Swaps in a minibinder against a flavin reductase family protein

A phenylalanine on a loop near the N-terminus offered a large aromatic surface in an otherwise highly charged site. It belonged to the target, a flavin reductase family protein from Hyphomicrobiales. All structures and binding outcomes here were computed, and none was measured.

Target sequence: MPAASPALSSVPVAFDDAPLRAAMAEMPSAVTVITGWNTDGSPAGSTLSAVSSLSLDPPLMLACFHRDSRTLGALGVGRGFLIHVLAAGQDDLAAVFAGKGDKFAQVAWEKGLLGMPQLPGCQTVIACEVAAHLPGGDHVIVTGAVRDISHDAVRGVMLYHRRAFHALPQPREA

Starting binder sequence: MTQEEIDKSAGPNALTFEQKLERIDRLLAKAGRPPLTEEQKARVRDINDIAVDSPGSSFVFYDRAEALVNQ

Folding the sequences together gives this model.
């Protein structure tokens, strides 16, 4: 009986969803941090790229959270939350909220729009109330009724692409 | 959201973490590889704990789990 071939034992495993994962890495997306209050009164937040405008009439946003996201506990129907569109140069803020641990101990924050935990220096902050939860496979689609906006038009924004954060290049002036 | 609300909102095919480990073991078996060791399972759990609040989420989880089994 021959020994197992060294070539077989050294061949990298490719999971059957690898082509889809590779294709989605090429789709650029926004970098946001969503914050709210846990039911115990502590702040919650996570970094998301699956965020979009949804509707103007009525004004709705959509945000997709993994079902195991620690931020979902803050997002019962009718609860307030903020969507922070991160500004160019806020890579460290994005990294803090894209992990675990005591996130709010590591960053400056204060109560802001709708009395929600607000992060400073962002390009845009969209204040929402949770309108609905919809099924999204291994995610929950959260819709938010827009209640207020703070916008600093002079700041650039971040992009998520190829598993990395980037600053959006400034457009050339005509 | 309560856990009950989350369970009702997620799709019927959403895998628990333990089911994700089982899926990885099935993928390894198809490639002629042994199942995850206990050390590897602990590392996959750490990957999952980070990924659920990260951009890319499930996509990044499987990227990192695949990379781990190829170390």
């Amino acid at each position: 009986m021959p020994a197992a071939s060294p070539a077989l034992s050294s061949v990298p495993v490719a999971f059957d969803d690898a082509p889809l994962r590779a294709a989605m890495a090429e789709m650029p997306s926004a970098v946001t941090v969503i914050t709210g209050w846990n039911t115990d009164g502590s702040p919650a937040g996570s970094t998301l790229s699956a965020v979009s405008s949804l509707s103007l009439d009525p004004p709705l946003m959509l945000a997709c959270f993994h079902r195991d996201s620690r931020t979902l506990g803050a997002l019962g129907v009718g609860r307030g939350f903020l969507i922070h569109v991160l500004a160019a140069g806020q890579d460290d803020l994005a990294a803090v909220f894209a992990g675990k641990g005591d996130k709010f101990a590591q960053v400056a924050w204060e109560k802001g729009l709708l009395g929600m935990p607000q992060l400073p220096g962002c390009q845009t902050v969209i204040a929402c109330e949770v309108a609905a939860h919809l099924p999204g496979g291994d995610h929950v689609i959260v819709t938010g009724a827009v209640r207020d906006i703070s916008h600093d038009a002079v700041r650039g924004v971040m992009l998520y692409h190829r598993r990395a954060f980037h600053a959006l290049p400034q457009p050339r002036e005509a | 959201m309560t856990q009950e609300e989350i369970d009702k909102s997620a799709g019927p095919n959403a895998l628990t973490f333990e089911q994700k480990l089982e899926r990885i073991d099935r993928l390894l078996a198809k490639a002629g590889r042994p199942p995850l060791t206990e050390e590897q399972k602990a590392r996959v759990r750490d990957i999952n704990d980070i990924a659920v609040d990260s951009p890319g989420s499930s996509f990044v989880f499987y990227d990192r789990a695949e990379a781990l089994v190829n170390q």

The 71-residue binder had four helices. Helices 2 and 4 flanked that phenylalanine, the target's Phe15, while helix 3 and the following loop met the target's Thr47, Ser69 and Arg70. Each mutant carried swaps in the binder and was compared with the parent, the best design up to that point.

V52Y with N70I sent computed binding far down. The binder's Val52, in helix 3, had rested against the target's His66, Asp68 and Ser69, and Asn70, in helix 4, had hydrogen-bonded to the target's Val13 backbone. Tyrosine may have been too bulky, and isoleucine lacked the bonding amide, but the mutant could not be placed reliably.

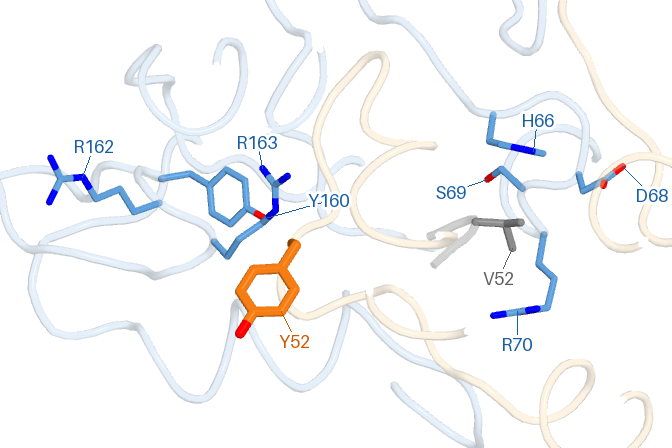
V52Y laid onto the parent's pose near His66, Asp68 and Ser69, with the old side chain gray, the new one orange and target residues blue. Dashes in these pictures mark polar contacts in a single prediction; the text follows the consensus of the predictions, so the two can differ.

The D53Q and Y62Q mutant underperformed badly in silico, with no dependable pose. Asp53, in helix 3, had formed salt bridges with the target's Arg70 and Lys103, which neutral glutamine could not do. Tyr62, in helix 4, had covered the target's Phe15 and Arg21. Either loss could have been responsible.

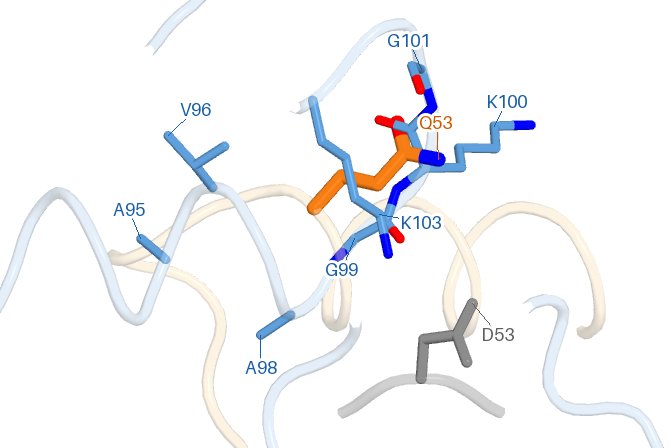
D53Q laid onto the parent's pose near the target's Lys100 and Lys103.

With P55R and N70S, predicted affinity was much lower and the pose uncertain. The binder's loop residue Pro55 had nestled against the target's Thr47, Tyr160 and Phe165, a largely aromatic patch probably ill suited to a long, charged arginine. Serine may also have been too short to replace Asn70.

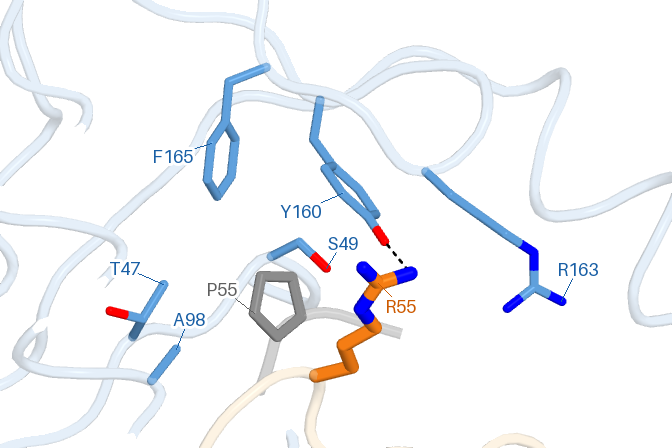
P55R beside the target's Thr47, Tyr160 and Phe165.

Y62N and A65E, both in helix 4, cut computed binding sharply. Tyr62 had lain against the target's Phe15, and Ala65 had grazed it. Polar replacements plausibly suited that ring poorly, although no trustworthy pose emerged to check this.

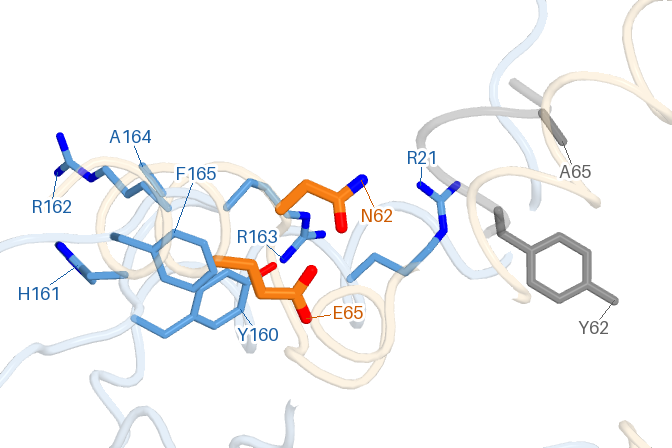
Y62N and A65E laid onto the parent's pose near the target's Arg21 and Arg163.

Predicted affinity was lower for L28G with E66L. Glycine in helix 2 gave up Leu28's contact with the target's Val13. In helix 4, Glu66 had hydrogen-bonded to the target's Phe15 backbone and paired with Arg21, whereas leucine only brushed Arg21. Both helices apparently held this stretch more loosely.

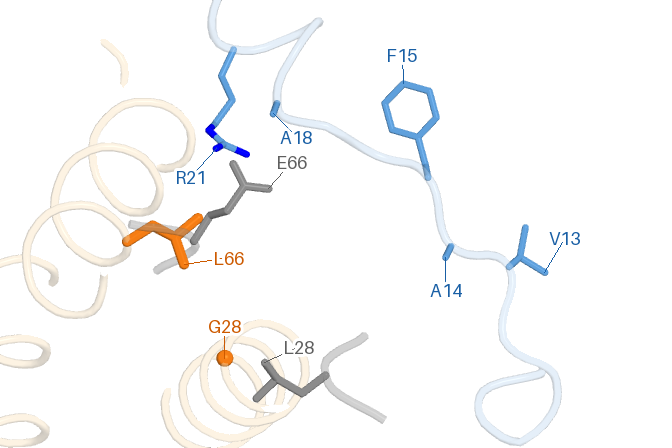
E66L and L28G with the target's Val13, Phe15 and Arg21.

I24Q plus D53I brought a steep fall in computed binding and left the pose unresolved. Ile24, in helix 2, had given the target's Phe15 a nonpolar partner, and Asp53 had supplied charge to the target's Arg70 and Lys103. Each swap probably mismatched its surroundings.

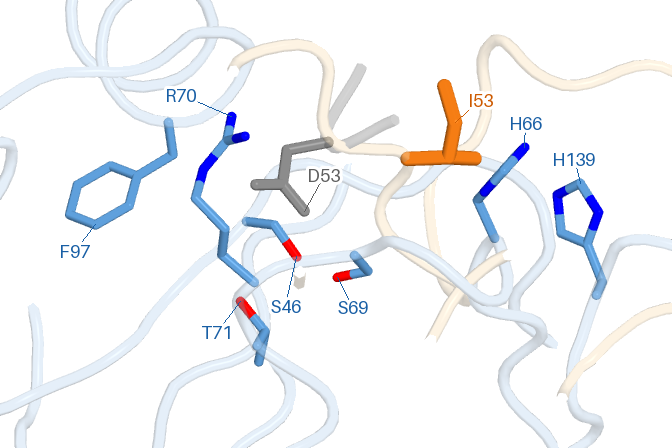
D53I laid onto the parent's pose near the target's Ser46, Ser69 and Arg70.

L27Y outperformed the parent in silico and took its place. Leucine in helix 2 had touched only the target's Phe15. Tyrosine kept that contact, reached the target's Asp16 and hydrogen-bonded to it. A ring with a polar tip seemed well matched to an aromatic residue beside an acid.

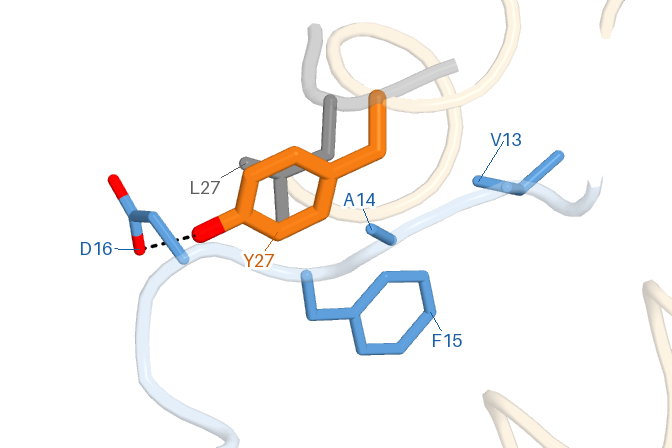
L27Y beside the target's Phe15 and Asp16.

Computed binding went down heavily with R23N and S57N. Arg23, in helix 2, had bridged to the target's Asp16 and Asp17. Asparagine instead met the target's Pro12, Val13 and Ala14, and the binder's Tyr27 lost Asp16. Loop residue 57 kept its hydrogen bond to the target's His139, making the lost charge the likelier cause.

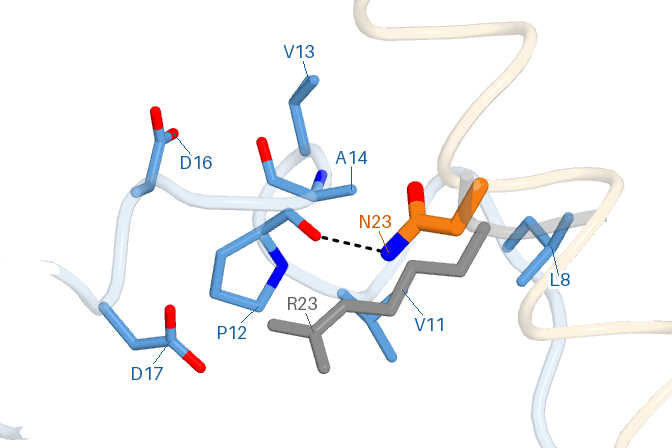
R23N with the target's Pro12, Val13, Asp16 and Asp17.

S9I together with F59Y gave higher predicted affinity, and both swaps were carried forward. In helix 1, serine had touched the target's Val140, and the larger, nonpolar isoleucine added His133 and Leu134. The binder's loop residue Tyr59 kept phenylalanine's contacts with the target's Arg21, Met24 and Ala25 but lost Tyr160. The contacts pointed toward Ile9, though neither swap was tested alone.

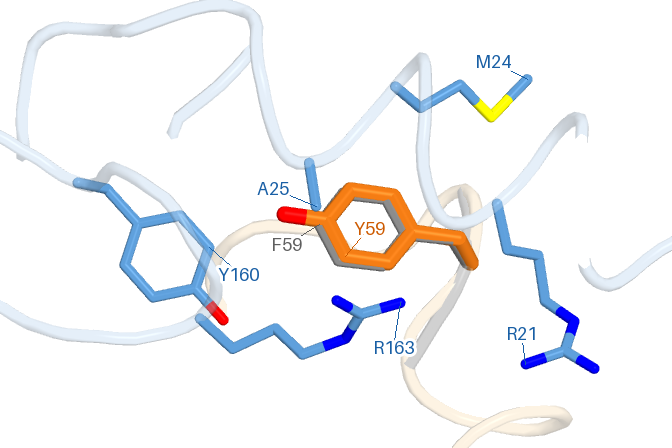
F59Y against the target's Arg21, Met24 and Ala25.

V52E underperformed in silico. Glutamate stayed against the target's His66 and Asp68 but lost valine's contact with Ser69 and brought a negative charge close to Asp68. Repulsion was the likely problem, and the binder's neighboring Asp49 also lost its backbone hydrogen bond to the target's Arg70.

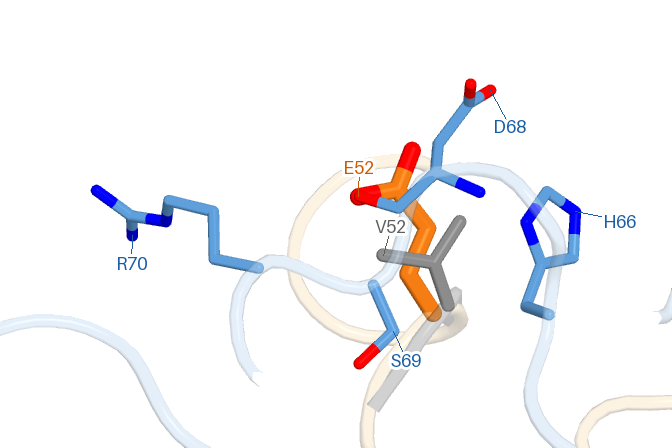
V52E near the target's His66, Asp68 and Ser69.

For D53Q with S54H, predicted affinity was far lower, and no convincing pose was found. Besides its salt bridges, Asp53 had hydrogen-bonded to the target's Ser46 and Ser69. Ser54, in the adjoining loop, had only skimmed the target's Thr47 and Ala98. Lost charge or histidine's bulk could have explained the drop.

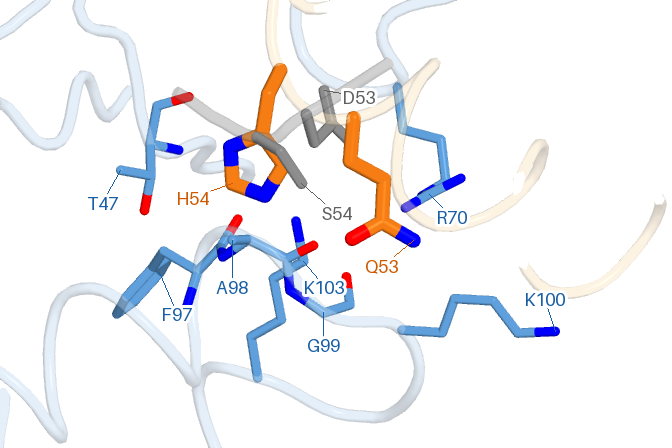
D53Q and S54H laid onto the parent's pose near the target's Thr47, Arg70 and Lys103.

R23E and Y59D drove computed binding far down. Glutamate gave up Arg23's salt bridges to the target's Asp16 and Asp17 and touched Ala14 instead. Asp59 found a salt bridge with the target's Arg163 but abandoned the ring's contacts with Arg21, Met24 and Ala25. The new ion pair apparently could not cover these losses.

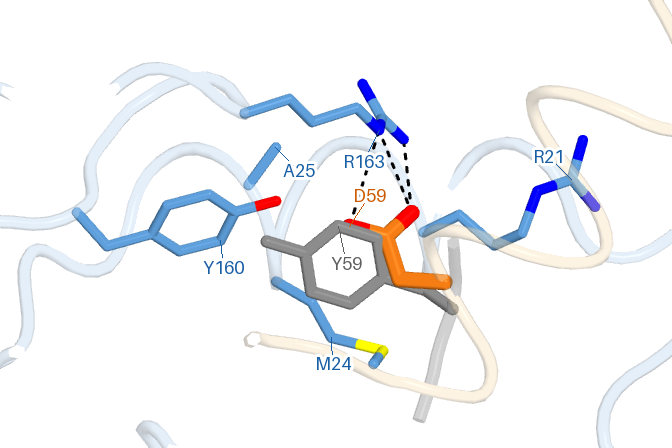
Y59D near the target's Arg21, Met24 and Arg163.

The loop swaps G56S and S58K lowered predicted affinity. Ser56 traded glycine's backbone hydrogen bond with the target's Ser49 for a bond to Tyr160, and Lys58 leaned on the target's His139, which serine had hardly reached. Meanwhile the binder's Asp53 lost its backbone bond to the target's Thr47, suggesting that the larger side chains had shifted the loop.

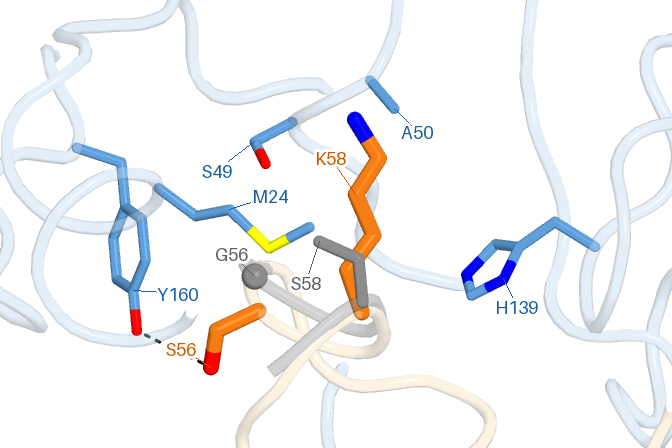
S58K and G56S with the target's Ser49, His139 and Tyr160.

With N48Y and Y62M, computed binding went up, and this mutant became the parent. Asn48, in helix 3, had made no lasting contact, but tyrosine reached the target's His66 and Asp68 and hydrogen-bonded to Asp68. Met62 preserved the contacts with the target's Phe15 and Arg21, so a nonpolar chain seemed sufficient there. Tyr48 was the probable, unproven source of the gain, which came despite Arg23 losing its salt bridges.

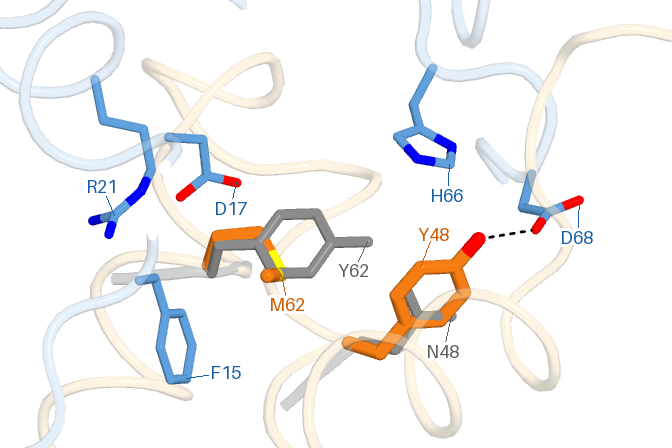
Y62M and N48Y with the target's Phe15, Arg21, His66 and Asp68.

Y27K combined with D53N underperformed by a wide margin in silico. Lysine retained none of Tyr27's hold on the target's Phe15 and Asp16. Asn53 kept the hydrogen bonds to the target's Ser46, Thr47 and Ser69 but lost the salt bridges to Arg70 and Lys103. This suggested that aspartate's charge mattered, although losing Tyr27 confounded the comparison.

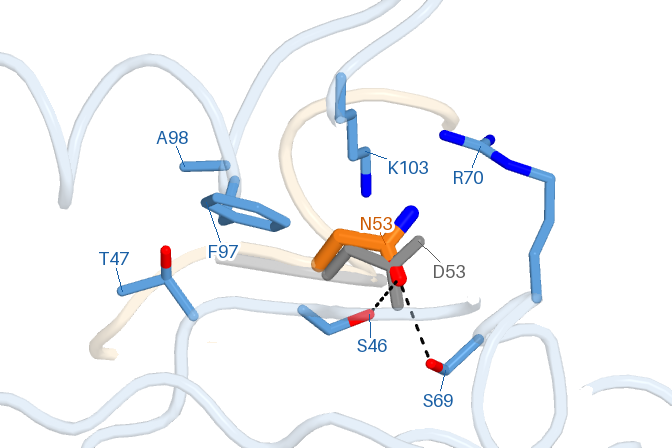
D53N near the target's Ser46, Ser69, Arg70 and Lys103.

L15Y left predicted affinity essentially unchanged and was not kept. In the loop after helix 1, leucine and tyrosine alike only grazed the target's Arg67, so the ring presumably had little to engage.

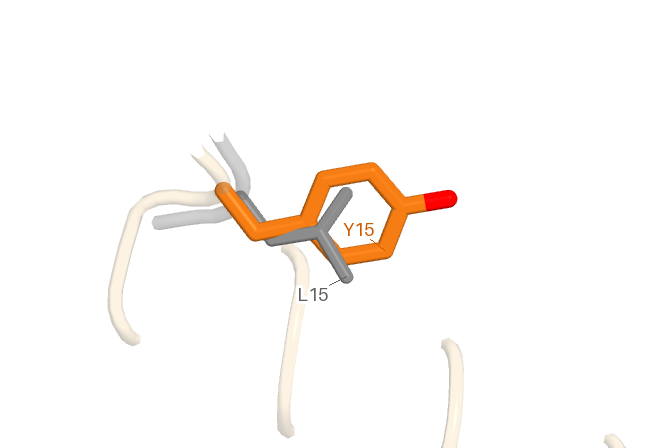
L15Y, with no target residue close enough to be drawn.

Computed binding rose with Q3R and I9L, both in helix 1, and the pair was kept. Gln3 had made only glancing contact, whereas arginine formed a salt bridge with the target's Asp68, despite lying near the like-charged Arg67. Leu9 retained isoleucine's contacts with the target's His133 and Val140 and added Leu134 and Pro135. Either swap could have helped.

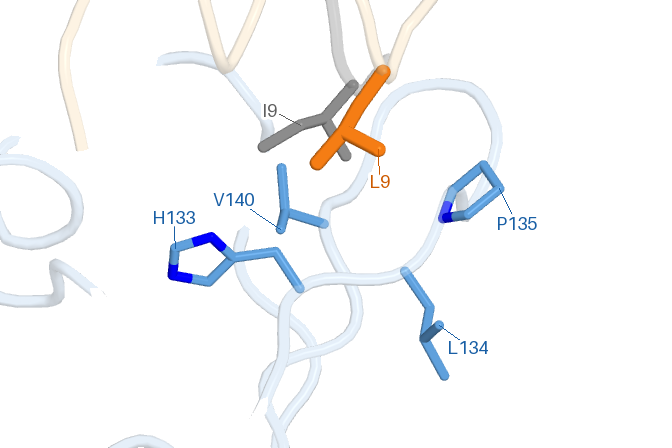
I9L against the target's His133, Leu134, Pro135 and Val140.

R3Y with S57E made predicted affinity much lower. Tyr3 lost the salt bridge to the target's Asp68 and found no stable replacement. Glu57 exchanged serine's hydrogen bond to the target's His139 for contacts with Leu48, Ser49 and Ala50, possibly burying a charge without an opposite partner.

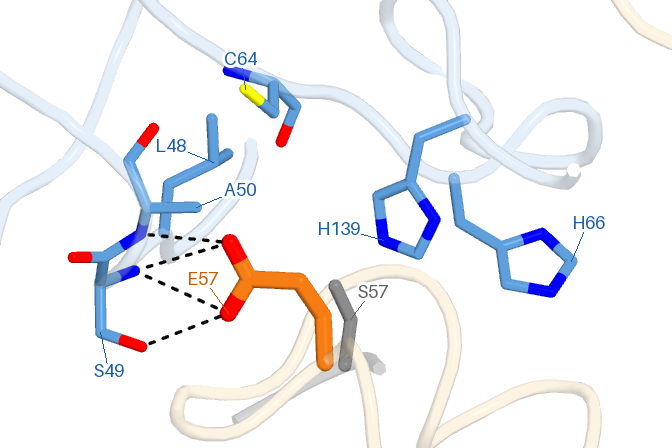
S57E near the target's Leu48, Ser49, Ala50 and His139.

The best design overall was the Q3R and I9L mutant, which far outperformed the starting binder in silico and had a confidently predicted interface. It differed from the start by Q3R, S9L, L27Y, N48Y, F59Y and Y62M.

Final binder sequence: MTREEIDKLAGPNALTFEQKLERIDRYLAKAGRPPLTEEQKARVRDIYDIAVDSPGSSYVFMDRAEALVNQ

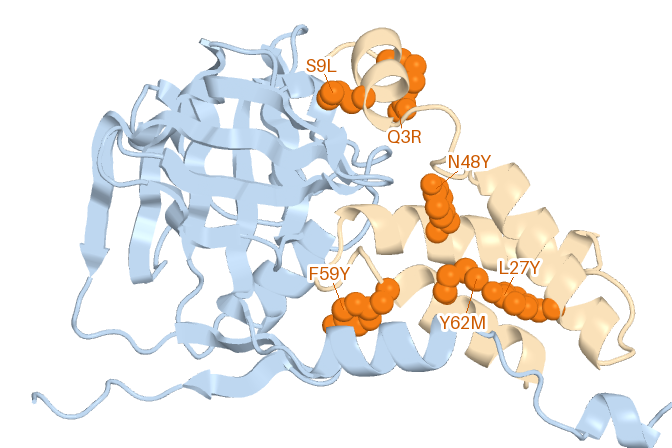
The final complex, with the target pale blue, the binder pale orange and side chains that differ from the start as orange spheres.

The predictions favored nonpolar cover for the target's Val13 and Phe15 from the binder's Ile24, Tyr27, Leu28 and Met62, edged by polar bonds from Arg23, Glu66 and Asn70. Tyrosine at 27, the clearest single gain, also served the target's Asp16. At the center they favored Asp53 facing the target's Arg70 and Lys103, with compact binder residues at 52 and 54 to 58. Elsewhere they favored leucine at 9 against the target's Leu134 and Val140, a ring at 59 over the target's Met24, and Tyr48 and Arg3 as partners for the target's Asp68.

The predictions disfavored an acid at binder position 52, loss of charge at 23 or 53, polar replacements around the target's Phe15, and bulk in the loop after helix 3. Apart from the results for L27Y, V52E and L15Y, these preferences were inferred from paired swaps.